The starting design is a 67-residue minibinder that lays its second strand along a strand of its target, a thioesterase domain-containing protein from Streptomyces, so that the two pair as a sheet. All structures and binding outcomes here are computed predictions, not laboratory measurements.

Target: MSTSLRAGGPVGVHRTRIEWIDTDAAGIYHNGTVVRFVEAAEASLMHGLGLHDYFPVAPRVRYEVDFEAPLFFGQDVCAVVEPVRIGTTSMTFDFEVWGEEFRGRPRRRAAHGRYVTVHIGGDHHGGAASAPWPTEWVAALTGPVGSPQDRPAYSLE

Starting design: SEKLDAPIKITLDFIDEETGEIRMRMTFLNPFVKDRDELEKLLESEREEYERSSPDDLRIEYSVEPS

Folding the sequences together gives this model.
């Protein structure tokens, strides 16, 4: 069943393909490969909203990743991220990574999870304190969905 | 090889070398690993990847447990 995205906050999407370097000797993709796809989807979200200064001031502090199915060399992938909570100094995202139909295997979710970023103000090396997100960033991230034609079918958990 | 009950929970703590604080925690729930040999291959591969890409001021501690 195709799940339509509802009006709400914006969503980041990254479409790519599993490369040889993404797989290990056992044929299982690396844990870091999923994180790379998820952060690329986050980058698409932020760039689409004009938030070009986000990443250097938003270190990741927590990831929870549930792997559900393998991804194979040459398989198309769709990663989706959605902000689900924006606190004063932190932001929480849900994500899904889908493997598209491949060699007779139906489209299925390969991984899902959640991660947290925090906003650092001032000096970003070692001693920087958390700081409130700029108000205009919060406004952009809580606005209507910005790219309806690029939304993949996915399920919310 | 010793069989393992899937899924396996793998936690990586990225620890500030100077303060001892955990600056990031990653938790992976992995249903694919079936025995000790596969687990050790996975951990060696993950160690090489994350330690190569991690900032120099962070130490990585790995832990593995049944979920």
């Amino acid at each position: 069943m195709s799940t339509s995205l509802r009006a709400g906050g914006p969503v980041g999407v990254h479409r790519t393909r599993i490369e040889w370097i993404d797989t290990d000797a056992a044929g299982i993709y690396h844990n870091g490969t999923v994180v790379r796809f998820v952060e690329a989807a986050e980058a698409s979200l932020m760039h689409g909203l004009g938030l070009h200064d986000y990443f250097p001031v938003a270190p990741r502090v927590r990831y929870e990743v549930d792997f559900e199915a393998p991804l194979f060399f040459g398989q198309d992938v769709c990663a989706v991220v959605e902000p689900v909570r924006i606190g004063t100094t932190s932001m929480t995202f849900d994500f899904e990574v889908w493997g598209e139909e491949f060699r007779g295997r139906p489209r299925r979710r390969a991984a899902h999870g959640r991660y947290v970023t925090v906003h650092i103000g001032g000096d970003h090396h070692g001693g920087a304190a958390s700081a409130p997100w700029p108000t205009e960033w919060v406004a952009a991230l809580t606005g209507p969905v910005g790219s309806p034609q690029d939304r993949p079918a996915y399920s919310l958990e | 090889s010793e069989k393992l009950d899937a899924p396996i929970k793998i936690t990586l703590d990225f620890i500030d070398e100077e303060t001892g604080e955990i600056r990031m925690r990653m938790t992976f729930l992995n249903p694919f690993v079936k025995d000790r040999d596969e687990l050790e291959k996975l951990l060696e591969s993950e160690r090489e990847e994350y330690e190569r890409s991690s900032p120099d001021d962070l130490r990585i501690e790995y832990s593995v447990e049944p979920s």

Binder R25, T27 and L29 form backbone hydrogen bonds along target V61, Y63, V65 and F67. Binder M24, M26 and F28 rest against the same strand, and loop residues P31 and F32 cover the area around target F67. From the binder's first helix, S45, E46 and Y50 hydrogen-bond to target H30, N31 and G32. Below, residues are the binder's unless marked as the target's.

The first design, T27I, L29R and E46L, is predicted to bind more tightly and becomes the running best. I27 adds packing against target E64, and R29 forms salt bridges with target E64 and D66, a plausible match for this acidic patch. L46 trades hydrogen bonds to target N31 for contact with target G32. As the binder shifts, F32 gains a backbone hydrogen bond to target N31 and Y50 loses its bond to target G32. No single mutation can be credited.

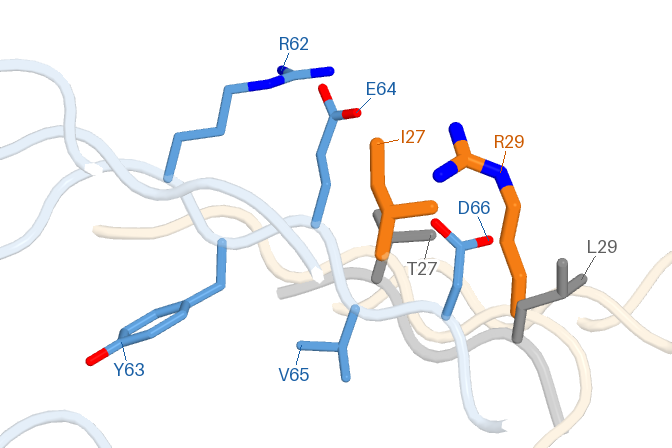
L29R and T27I beside target E64 and D66, with old side chains gray, new ones orange and target residues blue. Here and below, any dashes link polar atoms that lie close in one sampled model; only those that persist from model to model count as bonds in the text.

M24I, I27T and R29L together are predicted to diminish binding greatly. The binder sits differently: T27 pairs with target V65 and F67 instead of Y63 and V65, and I24 loses target R60 and V61. The strand has slipped out of register, and the salt bridges are gone.

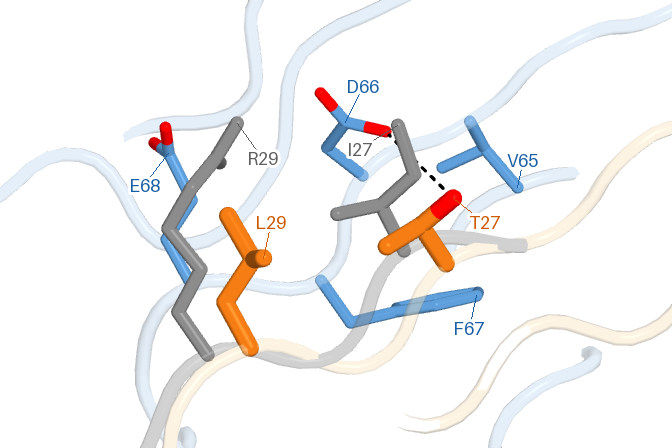
R29L and I27T near target V65 to E68, with the old binder overlaid on the new pose.

With R25Y, F28Y and R29M, predicted affinity decreases. Y25 replaces a like-charge encounter with target R62 by a hydrogen bond and packing, and Y28 reaches target N31. However, neutral M29 cannot form salt bridges. That loss, or the hydroxyl added beside nonpolar target V65 and F67, may outweigh the gains.

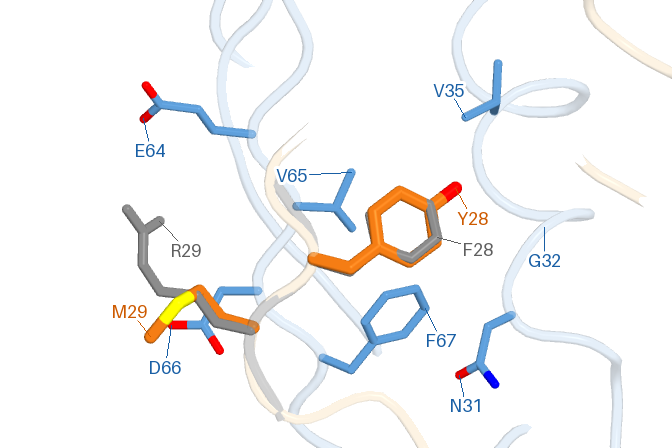
R29M and F28Y with target N31 and E64 to F67.

A design carrying I27V, R29E and F32L comes out far behind in the prediction. It cannot be placed reliably, so its contacts are unknown. In the old pose, E29 would face acidic target E64 and D66, making repulsion a likely contributor, and L32 would lack the ring that covers target F67 to P70.

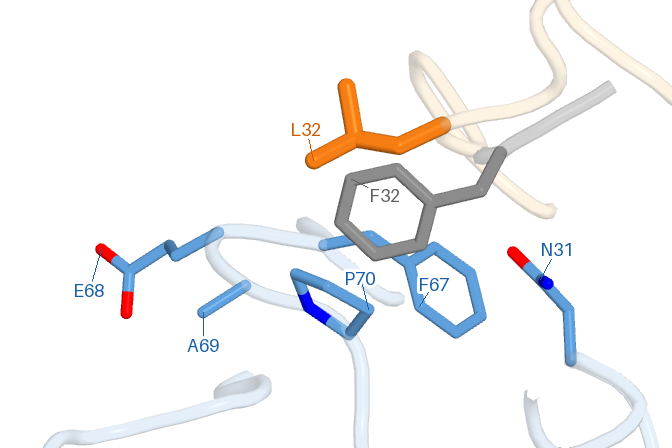
F32L, overlaid on the earlier pose, near target N31 and F67 to P70.

Combining M26E, I27T and F32I gives a design predicted to bind much more weakly, with no dependable pose. M26 lies against target Y63 in the running best, and putting a charge in that packed spot is probably costly. The other mutations alter side chains that meet target E64 and F67.

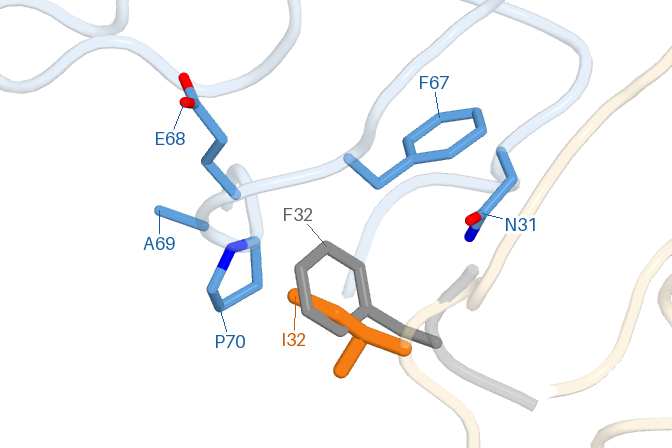
F32I, overlaid on the earlier pose, beside target F67 to P70.

After R25Y, M26P and Y50W, predicted affinity decreases sharply, and the binder's position is uncertain. Proline has no backbone NH and fits poorly within a strand, so it may distort the stretch that pairs with target V61 and Y63.

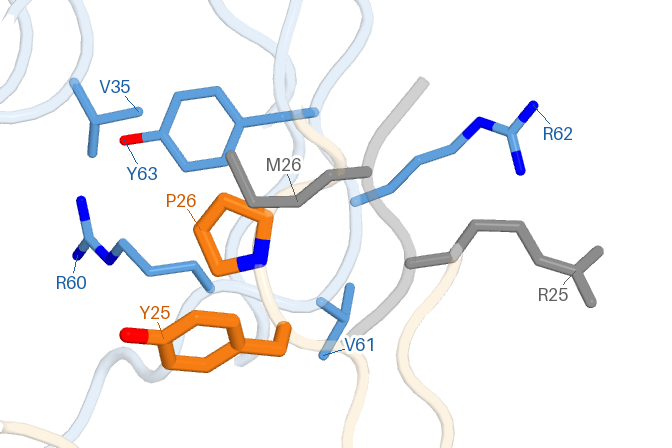
R25Y and M26P, placed on the earlier pose, along target R60 to Y63.

L12W, M24L and S45R are predicted to boost binding, and this design becomes the running best. L24 keeps target R60 and V61 and contacts target R62 in place of Y63, while M26 gains target V35. R45 only grazes target I21, D22, T23 and T33, though its charge may suit the acidic residue among them. W12, on the first strand, makes no lasting target contact, so the interface does not explain any part it plays.

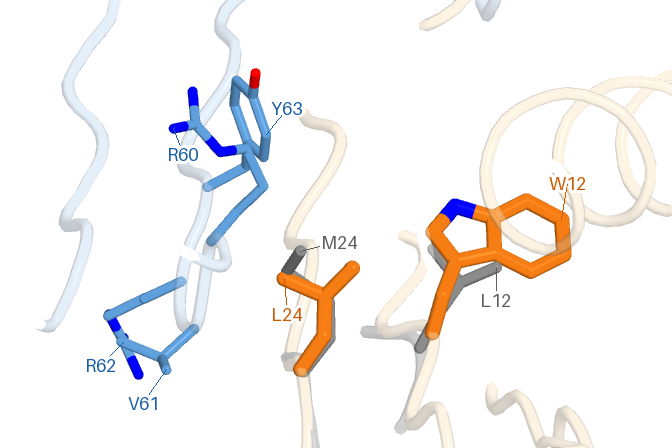
M24L and L12W, shown with target R60 to Y63.

The design with I27T, R45S and Y50F comes out behind in the prediction. T27 keeps its backbone bonds but no longer lies against target E64, F50 loses the tyrosine's contact with target V35, and S45 merely brushes target H30. Thinner packing on both strand and helix may be responsible.

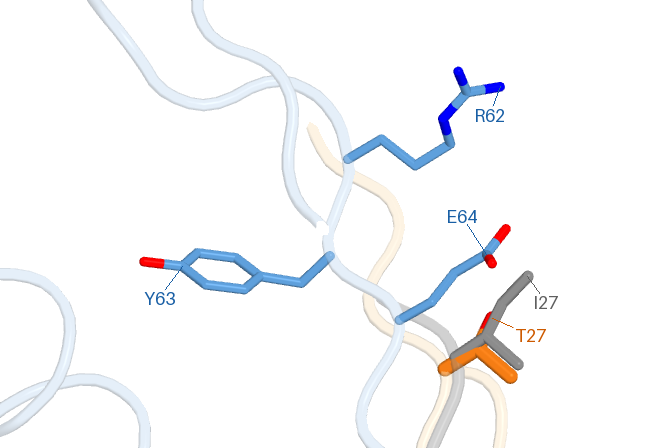
I27T next to target R62, Y63 and E64.

D5N, N30D and S54A leave predicted affinity about the same and are not carried forward. All lie in loops. Positions 5 and 54 have no stable target contact, and position 30 only skims target F67 either way. M26 loses target V35 and F32 loses its bond to target N31, at no evident net cost.

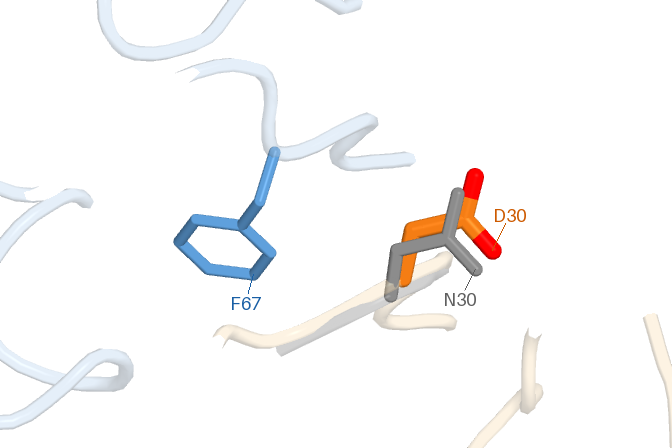
N30D beside target F67.

Reverting to starting residues with L24M, I27T and R45S is predicted to diminish binding. M24 lacks the contact with target R62, and S45 loses the arginine's light touch on the target. T27 still meets target E64 here, so lost packing there cannot explain every setback involving threonine.

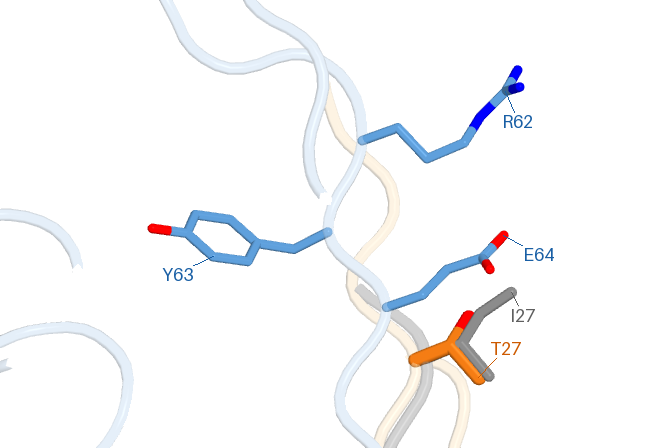
I27T alongside target R62 to E64.

With R23F, L24I and R29K, the design is predicted to bind far more weakly, and no trustworthy pose emerges. Lysine preserves the positive charge that faced target E64 and D66, so that charge alone is not enough. Isoleucine may fit poorly where L24 met target R60 to R62, but R23F, at the interface's edge, could also matter.

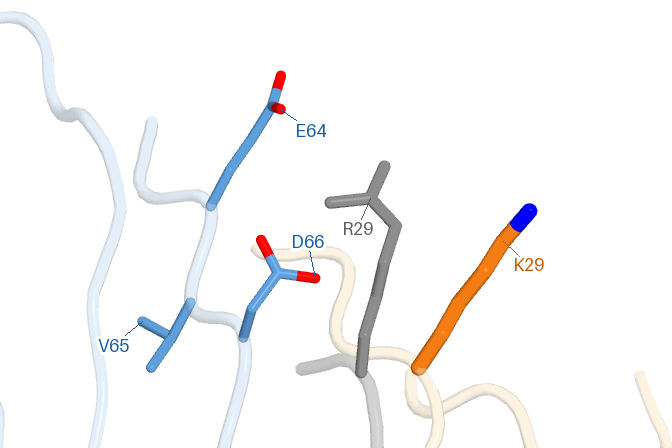
R29K, overlaid on the earlier pose, opposite target E64 to D66.

M26V, F32N and R45Q put the design far behind in the prediction, with its placement unresolved. Valine may be too short to span target V35 and Y63 as M26 does, and asparagine offers less surface than F32 to target F67, A69 and P70.

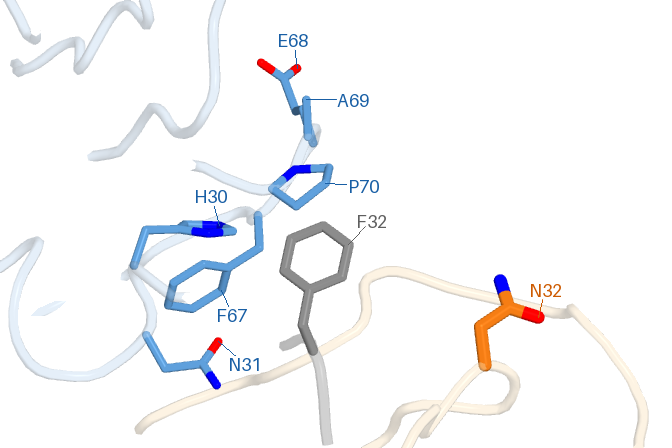
F32N, placed on the earlier pose, near target N31 and F67 to P70.

For L24W, I27L and Y50G, predicted affinity decreases steeply. Bulky W24 retains target V61 but loses target R60 and R62, whereas L27 keeps the contacts of I27. G50 gives up target V35, and L42 comes away from target N31, suggesting that glycine loosens the helix as well as removing a side chain.

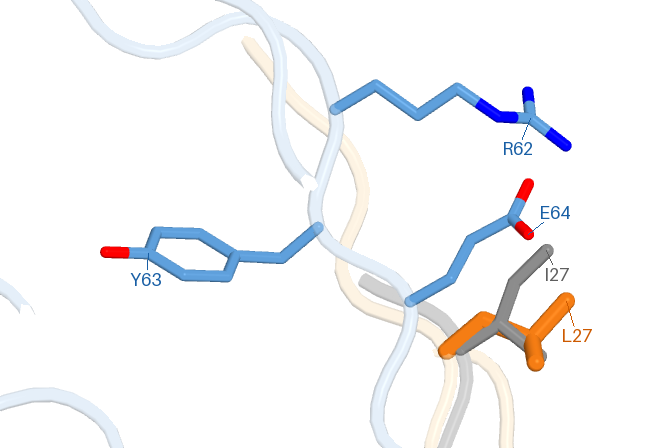
I27L with target R62, Y63 and E64.

A design with R25L, R29V and F32Q comes out about level in the prediction, and the running best stands. Backbone pairing survives, V29 still lies against target D66, and Q32 contacts target F67 to A69. The salt bridges vanish, but new hydrogen bonds from N30 to target F67 and from the P31 backbone to target N31 may compensate. Neither R29 nor F32 appears indispensable.

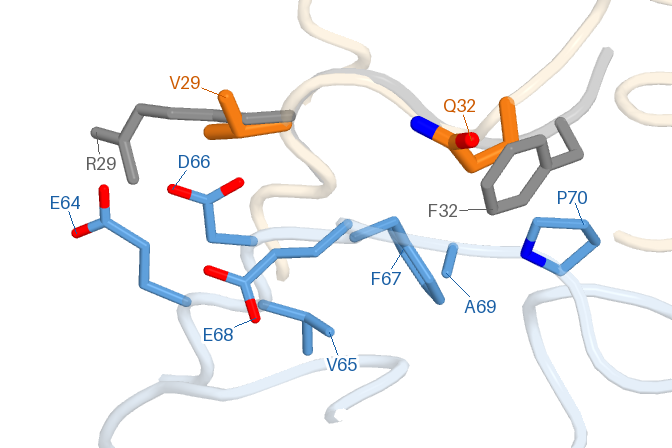
F32Q and R29V along target E64 to P70.

Introducing N30D, V33I and Y50L yields a design predicted to bind more weakly. D30 hydrogen-bonds to target N31 and meets target F67, but the binder shifts: L50 loses target V35, L24 loses target R62, and I33 has no stable contact. Since N30D was tolerated earlier, the other mutations are likelier causes.

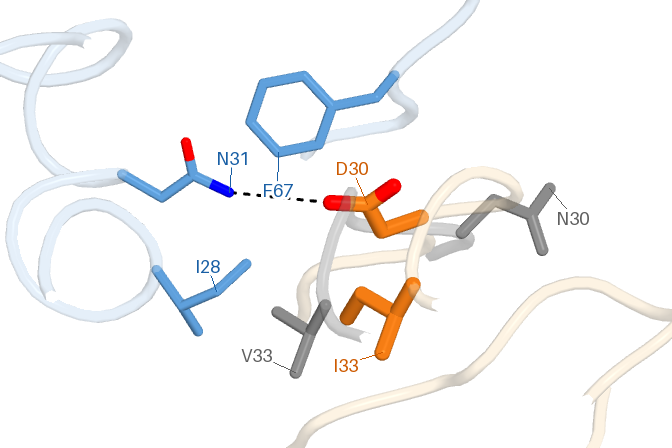
N30D and V33I near target I28, N31 and F67.

R23H, R25S and I27V are predicted to diminish binding severely, leaving no reliable pose. All shorten side chains on the strand that runs beside target R60 to V65. Backbone bonds remain possible in principle, so the pairing may need side-chain support, though there are no new contacts to confirm this.

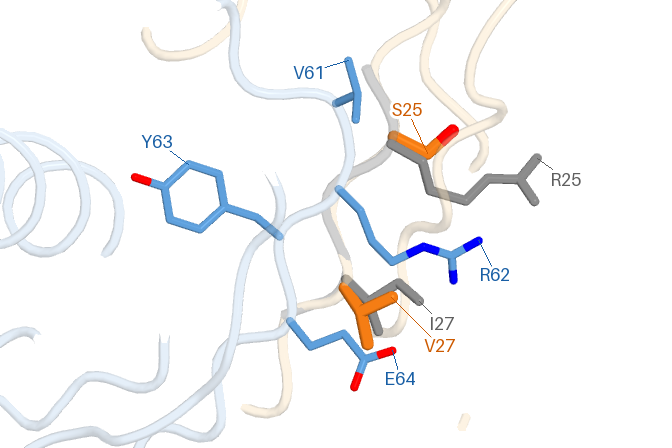
I27V and R25S, overlaid on the earlier pose, along target V61 to E64.

With I27Y, N30S and F32L, the design falls far behind in the prediction. Y27 adds contact with target R62 and S30 settles against target F67, but the pose shifts and L32 disengages. M26 also loses target V35, and L42 loses target N31. These scattered losses seem to outweigh the local gains.

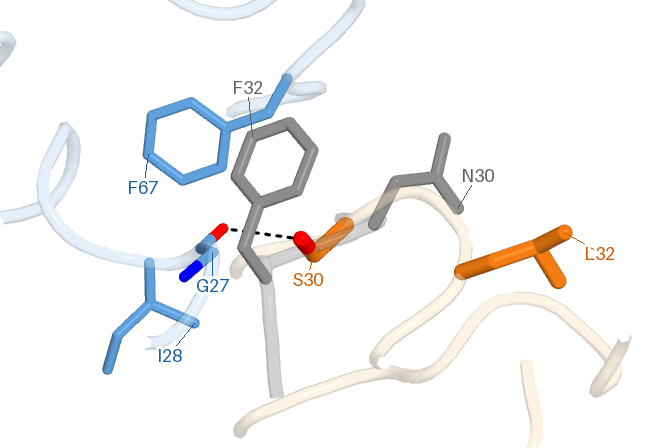
F32L and N30S near target G27, I28 and F67, with the old binder overlaid on the new pose.

The best design overall carries L12W, M24L, T27I, L29R, S45R and E46L. It is predicted to bind more tightly than the starting design, and its interface is modelled with confidence.

Final design: SEKLDAPIKITWDFIDEETGEIRLRMIFRNPFVKDRDELEKLLERLREEYERSSPDDLRIEYSVEPS

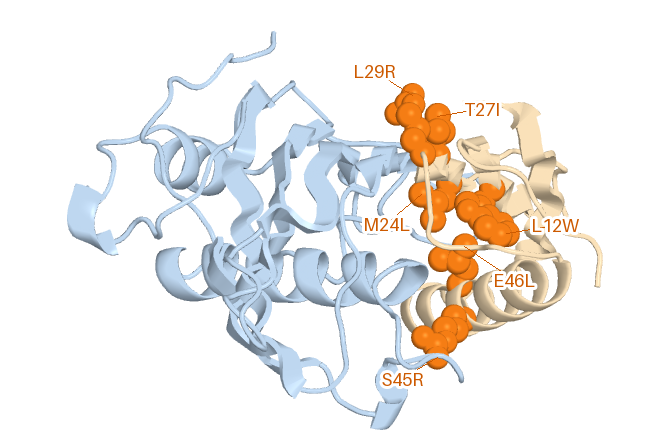
The final complex, with the target pale blue, the binder pale orange and side chains that differ from the start as orange spheres.

For this target, the predictions favor a binder strand whose positions 25, 27 and 29 pair in register with target V61 to F67. Along it they favor leucine at 24 against target R60 to R62, methionine at 26 against target V35 and Y63, isoleucine at 27 beside target E64, and phenylalanine at 28 against target V65 and F67. Arginine at 29 complements target E64 and D66, and phenylalanine at 32 covers target F67, A69 and P70, although valine and glutamine at those positions are tolerated together with R25L. On the helix, the predictions favor tyrosine at 50 against target V35 and, more tentatively, arginine at 45.

They disfavor designs with an acidic residue at 26 or 29, proline within the strand, isoleucine or tryptophan at 24, or replacements for I27 or Y50. Because mutations always came in groups, each preference is an inference from combined changes.